The target was a GGDEF domain-containing protein from Lactobacillus helveticus.

Target sequence: MQQIENYADLNLWTYVGLIRCERYKQLSEYYPDEYLRILRQIAKDLKISRLKSEFIYYIADGTFMVISPQITREMMEKINTITKENLRKMSIPIPIDLKMSMQKIDLENYQEFPELSKLAKHLHRGLETDIIVGYLKEDQDD

Starting minibinder: SIKKIFKEIKDLNEKMQKLALEAFNEEKLPKEIKKELKKIIKEFEKKAKEFDKESKKEKISKALRFAYQAMVNFKDFIKDFVKHPEEYLKFFN

Co-folded model of the target and the binder:
Amino acid sequence: MQQIENYADLNLWTYVGLIRCERYKQLSEYYPDEYLRILRQIAKDLKISRLKSEFIYYIADGTFMVISPQITREMMEKINTITKENLRKMSIPIPIDLKMSMQKIDLENYQEFPELSKLAKHLHRGLETDIIVGYLKEDQDD
Amino acid sequence: SIKKIFKEIKDLNEKMQKLALEAFNEEKLPKEIKKELKKIIKEFEKKAKEFDKESKKEKISKALRFAYQAMVNFKDFIKDFVKHPEEYLKFFN
């Protein structure tokens, strides 16, 4: 009782997301050296153009995970835009495109993702639509 | 109490994000926004010292400490942004 009630009104949250290189399958299969170079460019872009308070990990299949604690929706949208735009500039003459999927995790919804695999499945589904799912739910469902 | 101090830090974090976002959207750091960010950073640092002091006196959850540290890291990023805005703004068009 005491530990739950002590923190319930603090409204802690984090964004968790996936960022994926478009066409990673084709690149990795047909142009493996170029694919590795592109992954390094993406990693560099994520490191320099995003917030230093974020945690960024490479997973697999051209996909990075980002954890962004206590960052507002509007800031996430701006930073995601900057990430996409800076990568396109860094990769001229052949721009590299990114797909992104983000979910806000807070006290209201953390039980919807009891296992990491369920969150990962949700985020991968969002990569197909390139949207921040938690953001859309908060604006459209409320 | 530690909850009250955390709530104040959270409010300051959100104010910093709103002002920083305004500067990012304008692709420059106007004097007015810079001045206000400096004020908020100073107040944040004062409250963070209070939080650090109070957190030594009582056990706090890992979730609360993680959220607090993330907000401190964001404040440090914004502090650097205020000093050298051109270093970050160069990523904009």

All structures and changes in binding described here were predicted by computation, and none was measured.

The first design was K10F/L21P/D80E. In the starting binder, which served as the reference, K10 hydrogen-bonded to the backbone of target L10 and N11 and lay against N11 and W13. Binder L21, in helix 1, rested on target E74, M75 and K78, while binder D80, in helix 3, grazed target K52. Together the edits were expected to reduce affinity sharply. E80 formed a salt bridge with K52, but F10 lost the hydrogen bonds, P21 reached only M75, and binder Y88 left target S49. Proline tends to disrupt a helix and is a plausible cause, though the edits were not separated.

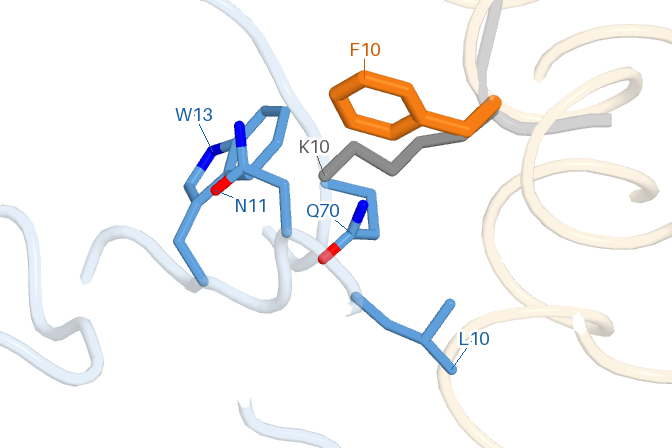
Binder edit K10F near target L10, N11, W13 and Q70, with the old side chain gray, the new one orange and target residues blue. These views use one predicted model apiece and draw its polar contacts as dashes; the description keeps to bonds found in a majority of the models.

L21E changed only the leucine that lay on target E74, M75 and K78. A large drop in affinity was expected, and the binder could not be placed on the target with confidence. Leucine probably fitted closely against the methionine and the nonpolar stems of the charged residues, whereas glutamate would bring a negative charge beside E74.

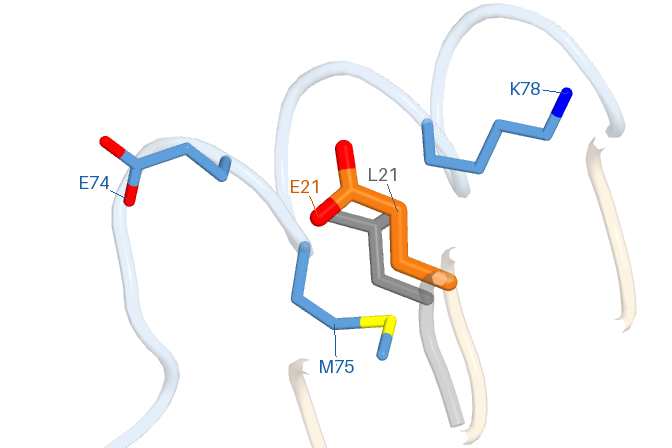
Binder edit L21E with target E74, M75 and K78.

F6L/L21V/D80L altered the same leucine, the aspartate near target K52, and binder F6, which covered target L10 and L12 from helix 1. This design was also expected to reduce affinity greatly, and it gave no reliable complex. The smaller side chains at 6 and 21 may have left gaps, but no single edit could be blamed.

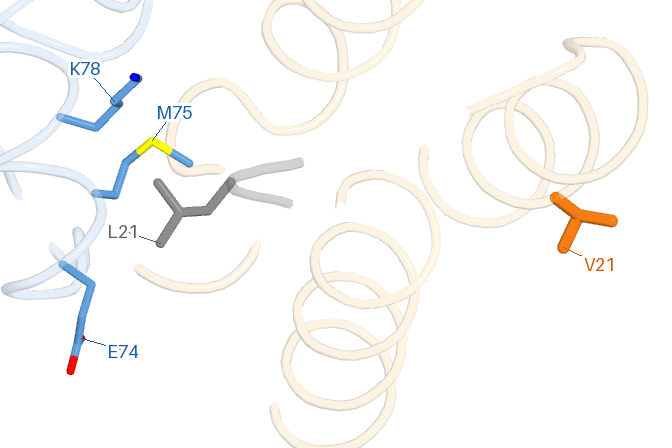
Binder edit L21V, overlaid on the reference pose, with target E74, M75 and K78.

N93Y replaced the binder's C-terminal residue, which only brushed target E85 and K89. It was expected to reduce affinity. Y93 made a backbone hydrogen bond to K89, but binder K3 and Y88 lost their hydrogen bonds to target N6 and S49, and binder K10 came off target W13. The ring found no packing of its own, and the bulkier terminus may have disturbed the fit elsewhere.

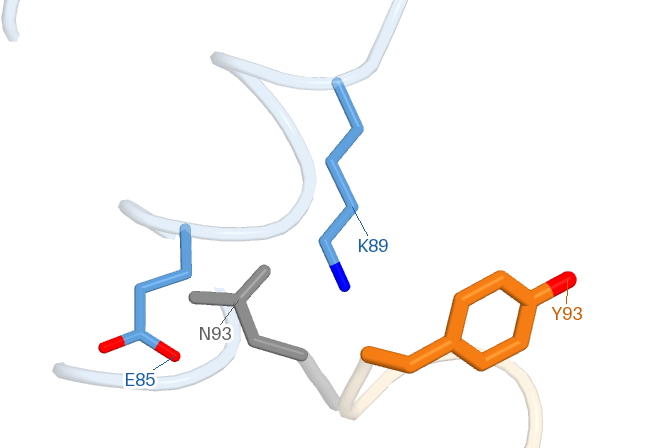
Binder edit N93Y with target E85 and K89.

L64I changed a helix 3 leucine that leaned on target Y7. The edit was expected to enhance affinity, and this design became the reference. I64 kept Y7 and also reached target L10, although binder K10 lost contact with target W13. Branching closer to the backbone probably suited the shape of this hydrophobic patch.

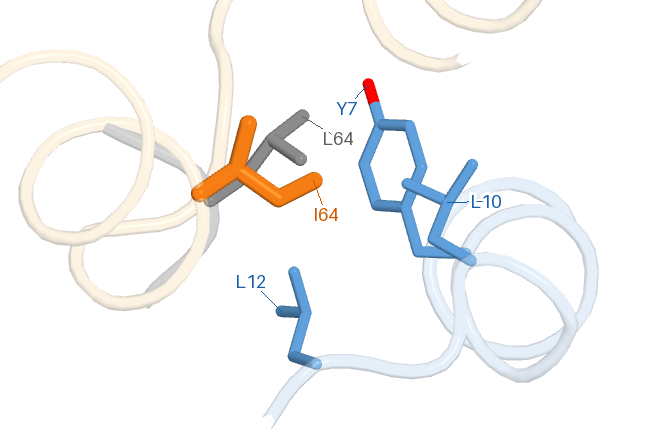
Binder edit L64I with target Y7, L10 and L12.

L21F put an aromatic ring in place of the leucine against target E74, M75 and K78. Affinity was expected to fall steeply, and no dependable binding mode emerged. Being hydrophobic was apparently not enough here, and the site probably required something close to leucine's size and shape.

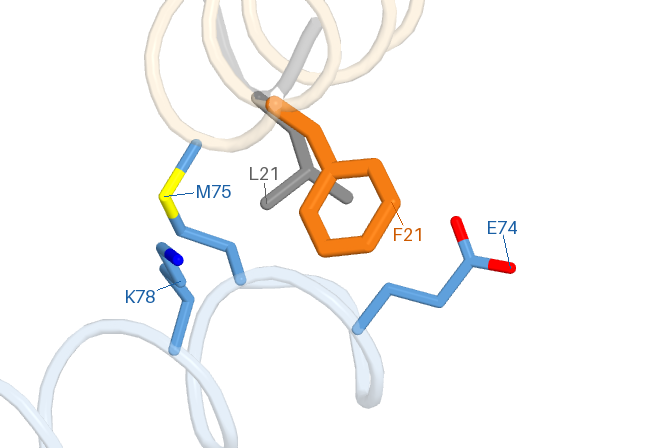
Binder edit L21F with target E74, M75 and K78.

K3R exchanged a helix 1 lysine that formed a salt bridge with target D9 and touched target L10. Affinity was expected to stay about the same, so the reference was kept. R3 preserved the salt bridge and traded L10 for packing and a hydrogen bond with target N6. Either long, positive side chain seemed able to serve D9.

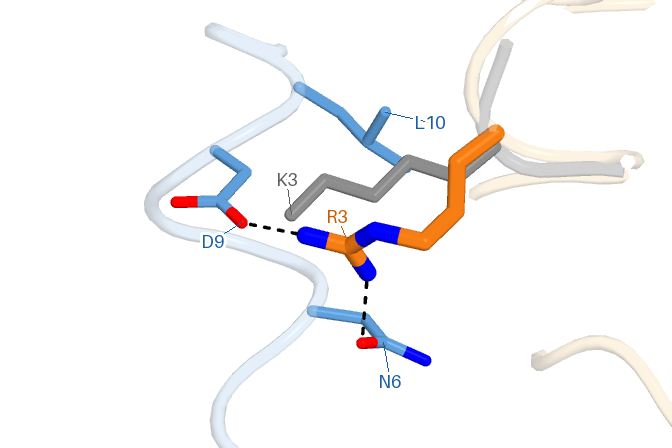
Binder edit K3R with target N6, D9 and L10.

F24R/F74A/F92Y changed three binder phenylalanines. F24 sat on target M75 and K78, F74 on target L51 and I71, and F92, in the C-terminal tail, on target K78 and I82. The combination was expected to reduce affinity severely, and its placement on the target was uncertain. It put a positive charge near K78, removed a ring and added a hydroxyl near I82, any of which could have hurt.

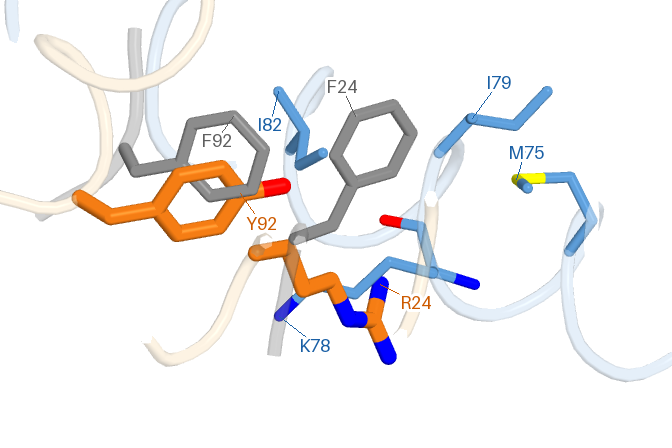
Binder edits F92Y and F24R, overlaid on the reference pose, with target M75, K78, I79 and I82.

In F6V/N25Q/Y88N, the outgoing binder residues were F6 on target L10 and L12, N25 with its hydrogen bond to target K78, and Y88, which lay on target S49 and bonded to its backbone. Lower affinity was expected. V6 retained only L10, Q25 hardly reached K78, and N88 had no lasting contact. Binder F24 and F92 also slipped off K78. These losses probably outweighed small gains at target W13 and M75.

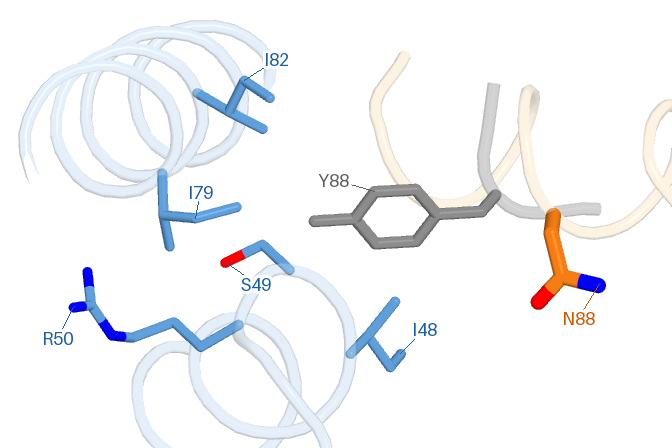
Binder edit Y88N with target I48, S49, R50, I79 and I82.

F24Y/E27K/F77Q involved binder F24 on target M75 and K78, loop residue E27, which had no stable partner on the target, and F77, which lay on target L51 and K52 from helix 3. The set was expected to enhance affinity, and it was carried forward with L64I as the new reference. Q77 kept both contacts and added a hydrogen bond to the K52 backbone. Y24 touched only M75, and K27 stayed clear of the target. Elsewhere, binder K3 gained target Y7 and binder Q17 gained M75, while binder F74 left target I71 and Y88 left S49. An amide suits an exposed loop backbone, which makes Q77 an appealing explanation, but none of the edits was tested alone.

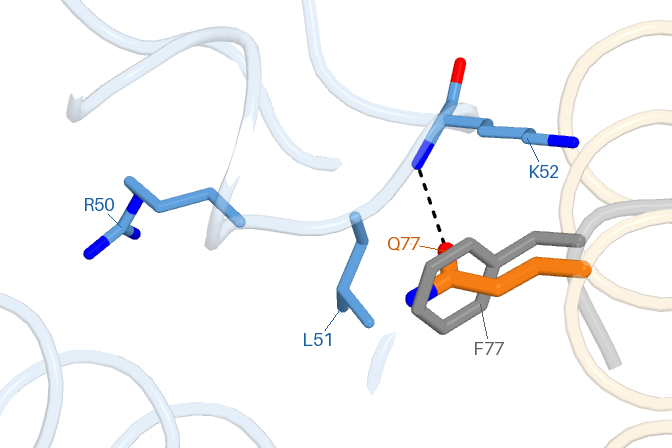
Binder edit F77Q with target R50, L51 and K52.

F92L shrank the tail phenylalanine, which in the new reference rested on target I82. The expected result was much lower affinity. L92 only skimmed target K78, and the binder shifted, with its K3 leaving target Y7 and L10 and its E14 leaving target W13. Such distant losses suggested that the ring helped hold the whole binder in position.

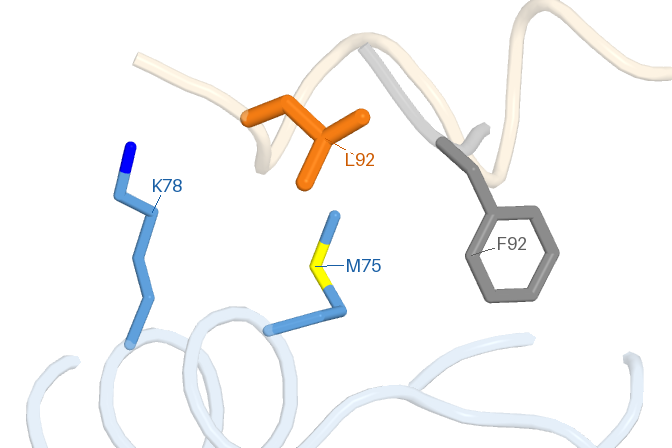
Binder edit F92L, with the earlier binder overlaid on the new pose, beside target M75 and K78.

M71Q replaced a helix 3 methionine lying against target Q70. This edit was expected to reduce affinity. Q71 still lay against Q70, so the contacts did not explain the result. A partly buried amide may simply have been less favorable than methionine.

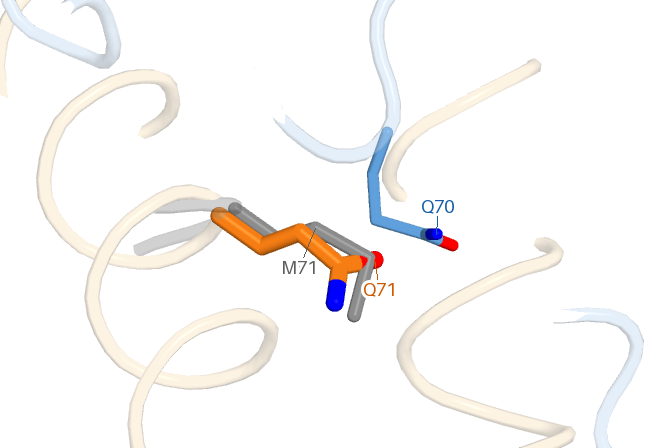
Binder edit M71Q with target Q70.

F92Y, this time alone, added a hydroxyl to the ring on target I82. It was expected to cut affinity drastically, and no convincing complex was found. Taken with F92L, this suggested a site that needed a full ring but had little room for a polar tip. The edit could also have been enough to account for the F24R/F74A/F92Y result.

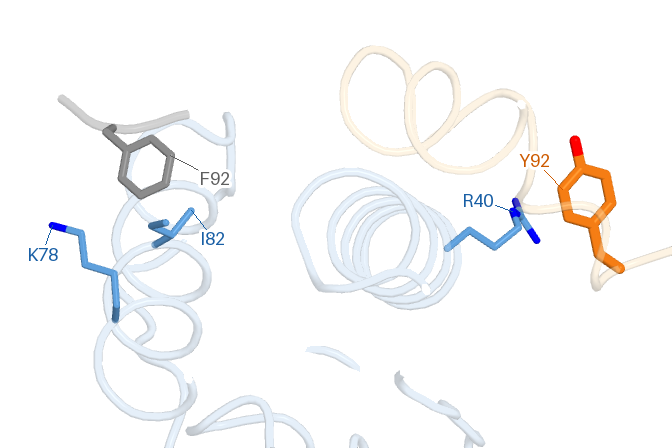
Binder edit F92Y, overlaid on the reference pose, with target R40, K78 and I82.

L21D changed the leucine that now contacted target E74 and K78. Once more a large loss of affinity was expected, with no trustworthy placement of the binder. Aspartate is short, charged and poor in helices, and any attraction to K78 apparently could not replace leucine's nonpolar fit.

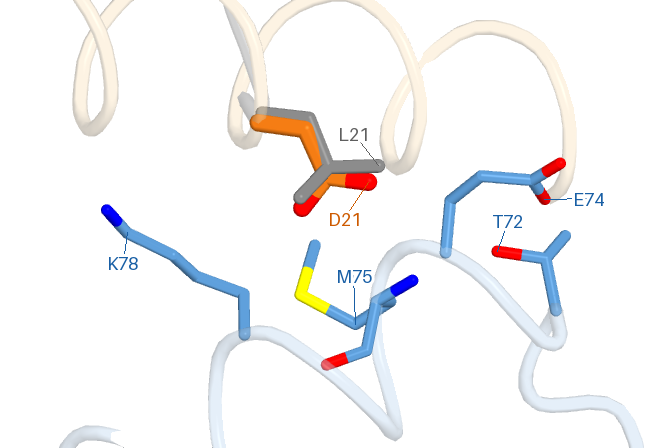
Binder edit L21D, overlaid on the reference pose, with target T72, E74, M75 and K78.

K3L/N73S/D80R came next. In the reference, binder K3 paired with target D9 and lay along Y7 and L10, binder N73 touched target S53, and binder D80 had come to form a salt bridge with target K52. The design was expected to reduce affinity. L3 and R80 barely reached L10 and K52, respectively, and binder Q17 left target M75. S73 kept S53 and bonded to the K52 backbone, and binder K10 bonded to target N11, but these gains probably did not make up for the lost charge pairs.

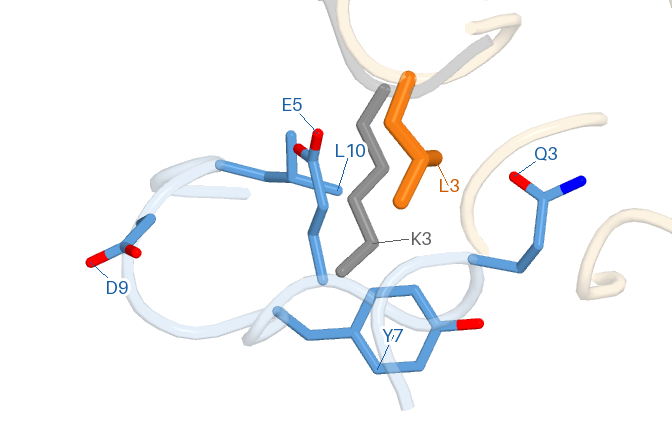
Binder edit K3L with target Q3, E5, Y7, D9 and L10.

Y24Q/F66I/D80Q altered binder Y24 on target M75, helix 3 residue F66 on target F55, I67 and P69, and the aspartate paired with target K52. Far weaker affinity was expected, and the model did not settle on a credible pose. Removing aromatic rings from hydrophobic surfaces while giving up a salt bridge was a likely cause, although each edit's share remained unknown.

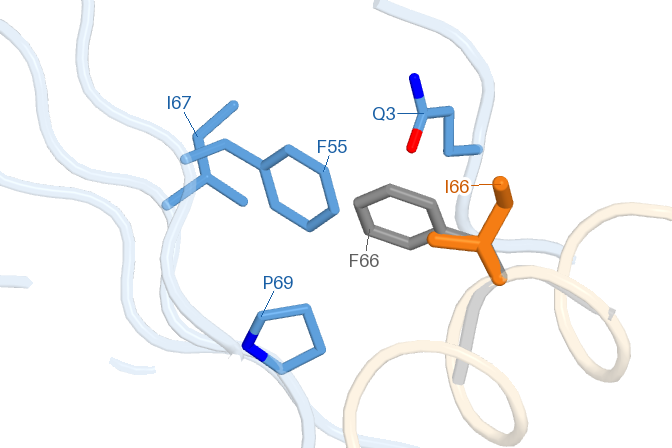
Binder edit F66I, overlaid on the reference pose, with target Q3, F55, I67 and P69.

F91L replaced the helix 4 phenylalanine that sat on target I48. It was expected to reduce affinity substantially, and the binder's position could no longer be predicted reliably. As at neighboring position 92, leucine probably could not fill the space that the ring had occupied.

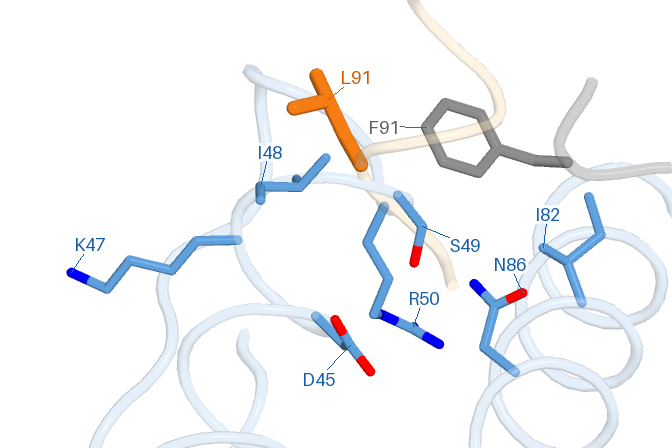
Binder edit F91L, overlaid on the reference pose, with target D45, K47, I48, S49, R50, I82 and N86.

The best design overall was F24Y/E27K/L64I/F77Q. It had a confidently modelled interface and was expected to enhance affinity greatly over the starting binder.

Final sequence: SIKKIFKEIKDLNEKMQKLALEAYNEKKLPKEIKKELKKIIKEFEKKAKEFDKESKKEKISKAIRFAYQAMVNFKDQIKDFVKHPEEYLKFFN

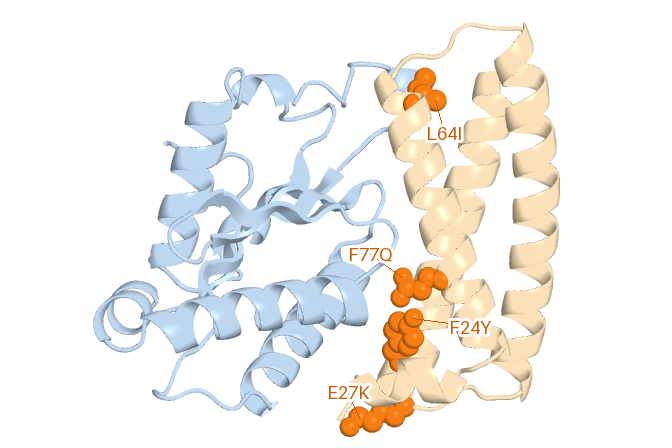
The final complex, with the target pale blue, the binder pale orange and side chains that differ from the start shown as orange spheres.

For this target, the predictions favored closely fitted hydrophobic side chains. The clearest cases were binder L21 against target E74 and K78, binder F91 on target I48 and binder F92 on target I82. Isoleucine was preferred to leucine at binder position 64, facing target Y7 and L10, and methionine to glutamine at 71, facing target Q70. Evidence from combined edits, and so less certain, supported aromatic rings at binder positions 6, 24, 66 and 74, over target L10 and L12, M75, F55 and P69, and L51, respectively.

Among polar residues, the predictions favored lysine or arginine at binder position 3 for target D9 and, tentatively, an acid at 80 and glutamine at 77 for the side chain and backbone of target K52. The best design also kept hydrogen bonds from binder N13 and Q17 to the target's Q70 to T72 loop, though neither residue was varied, and from binder N25 to target K78. The predictions argued against charge or extra bulk at binder position 21, leucine at 91 or 92, and tyrosine at 92 or 93.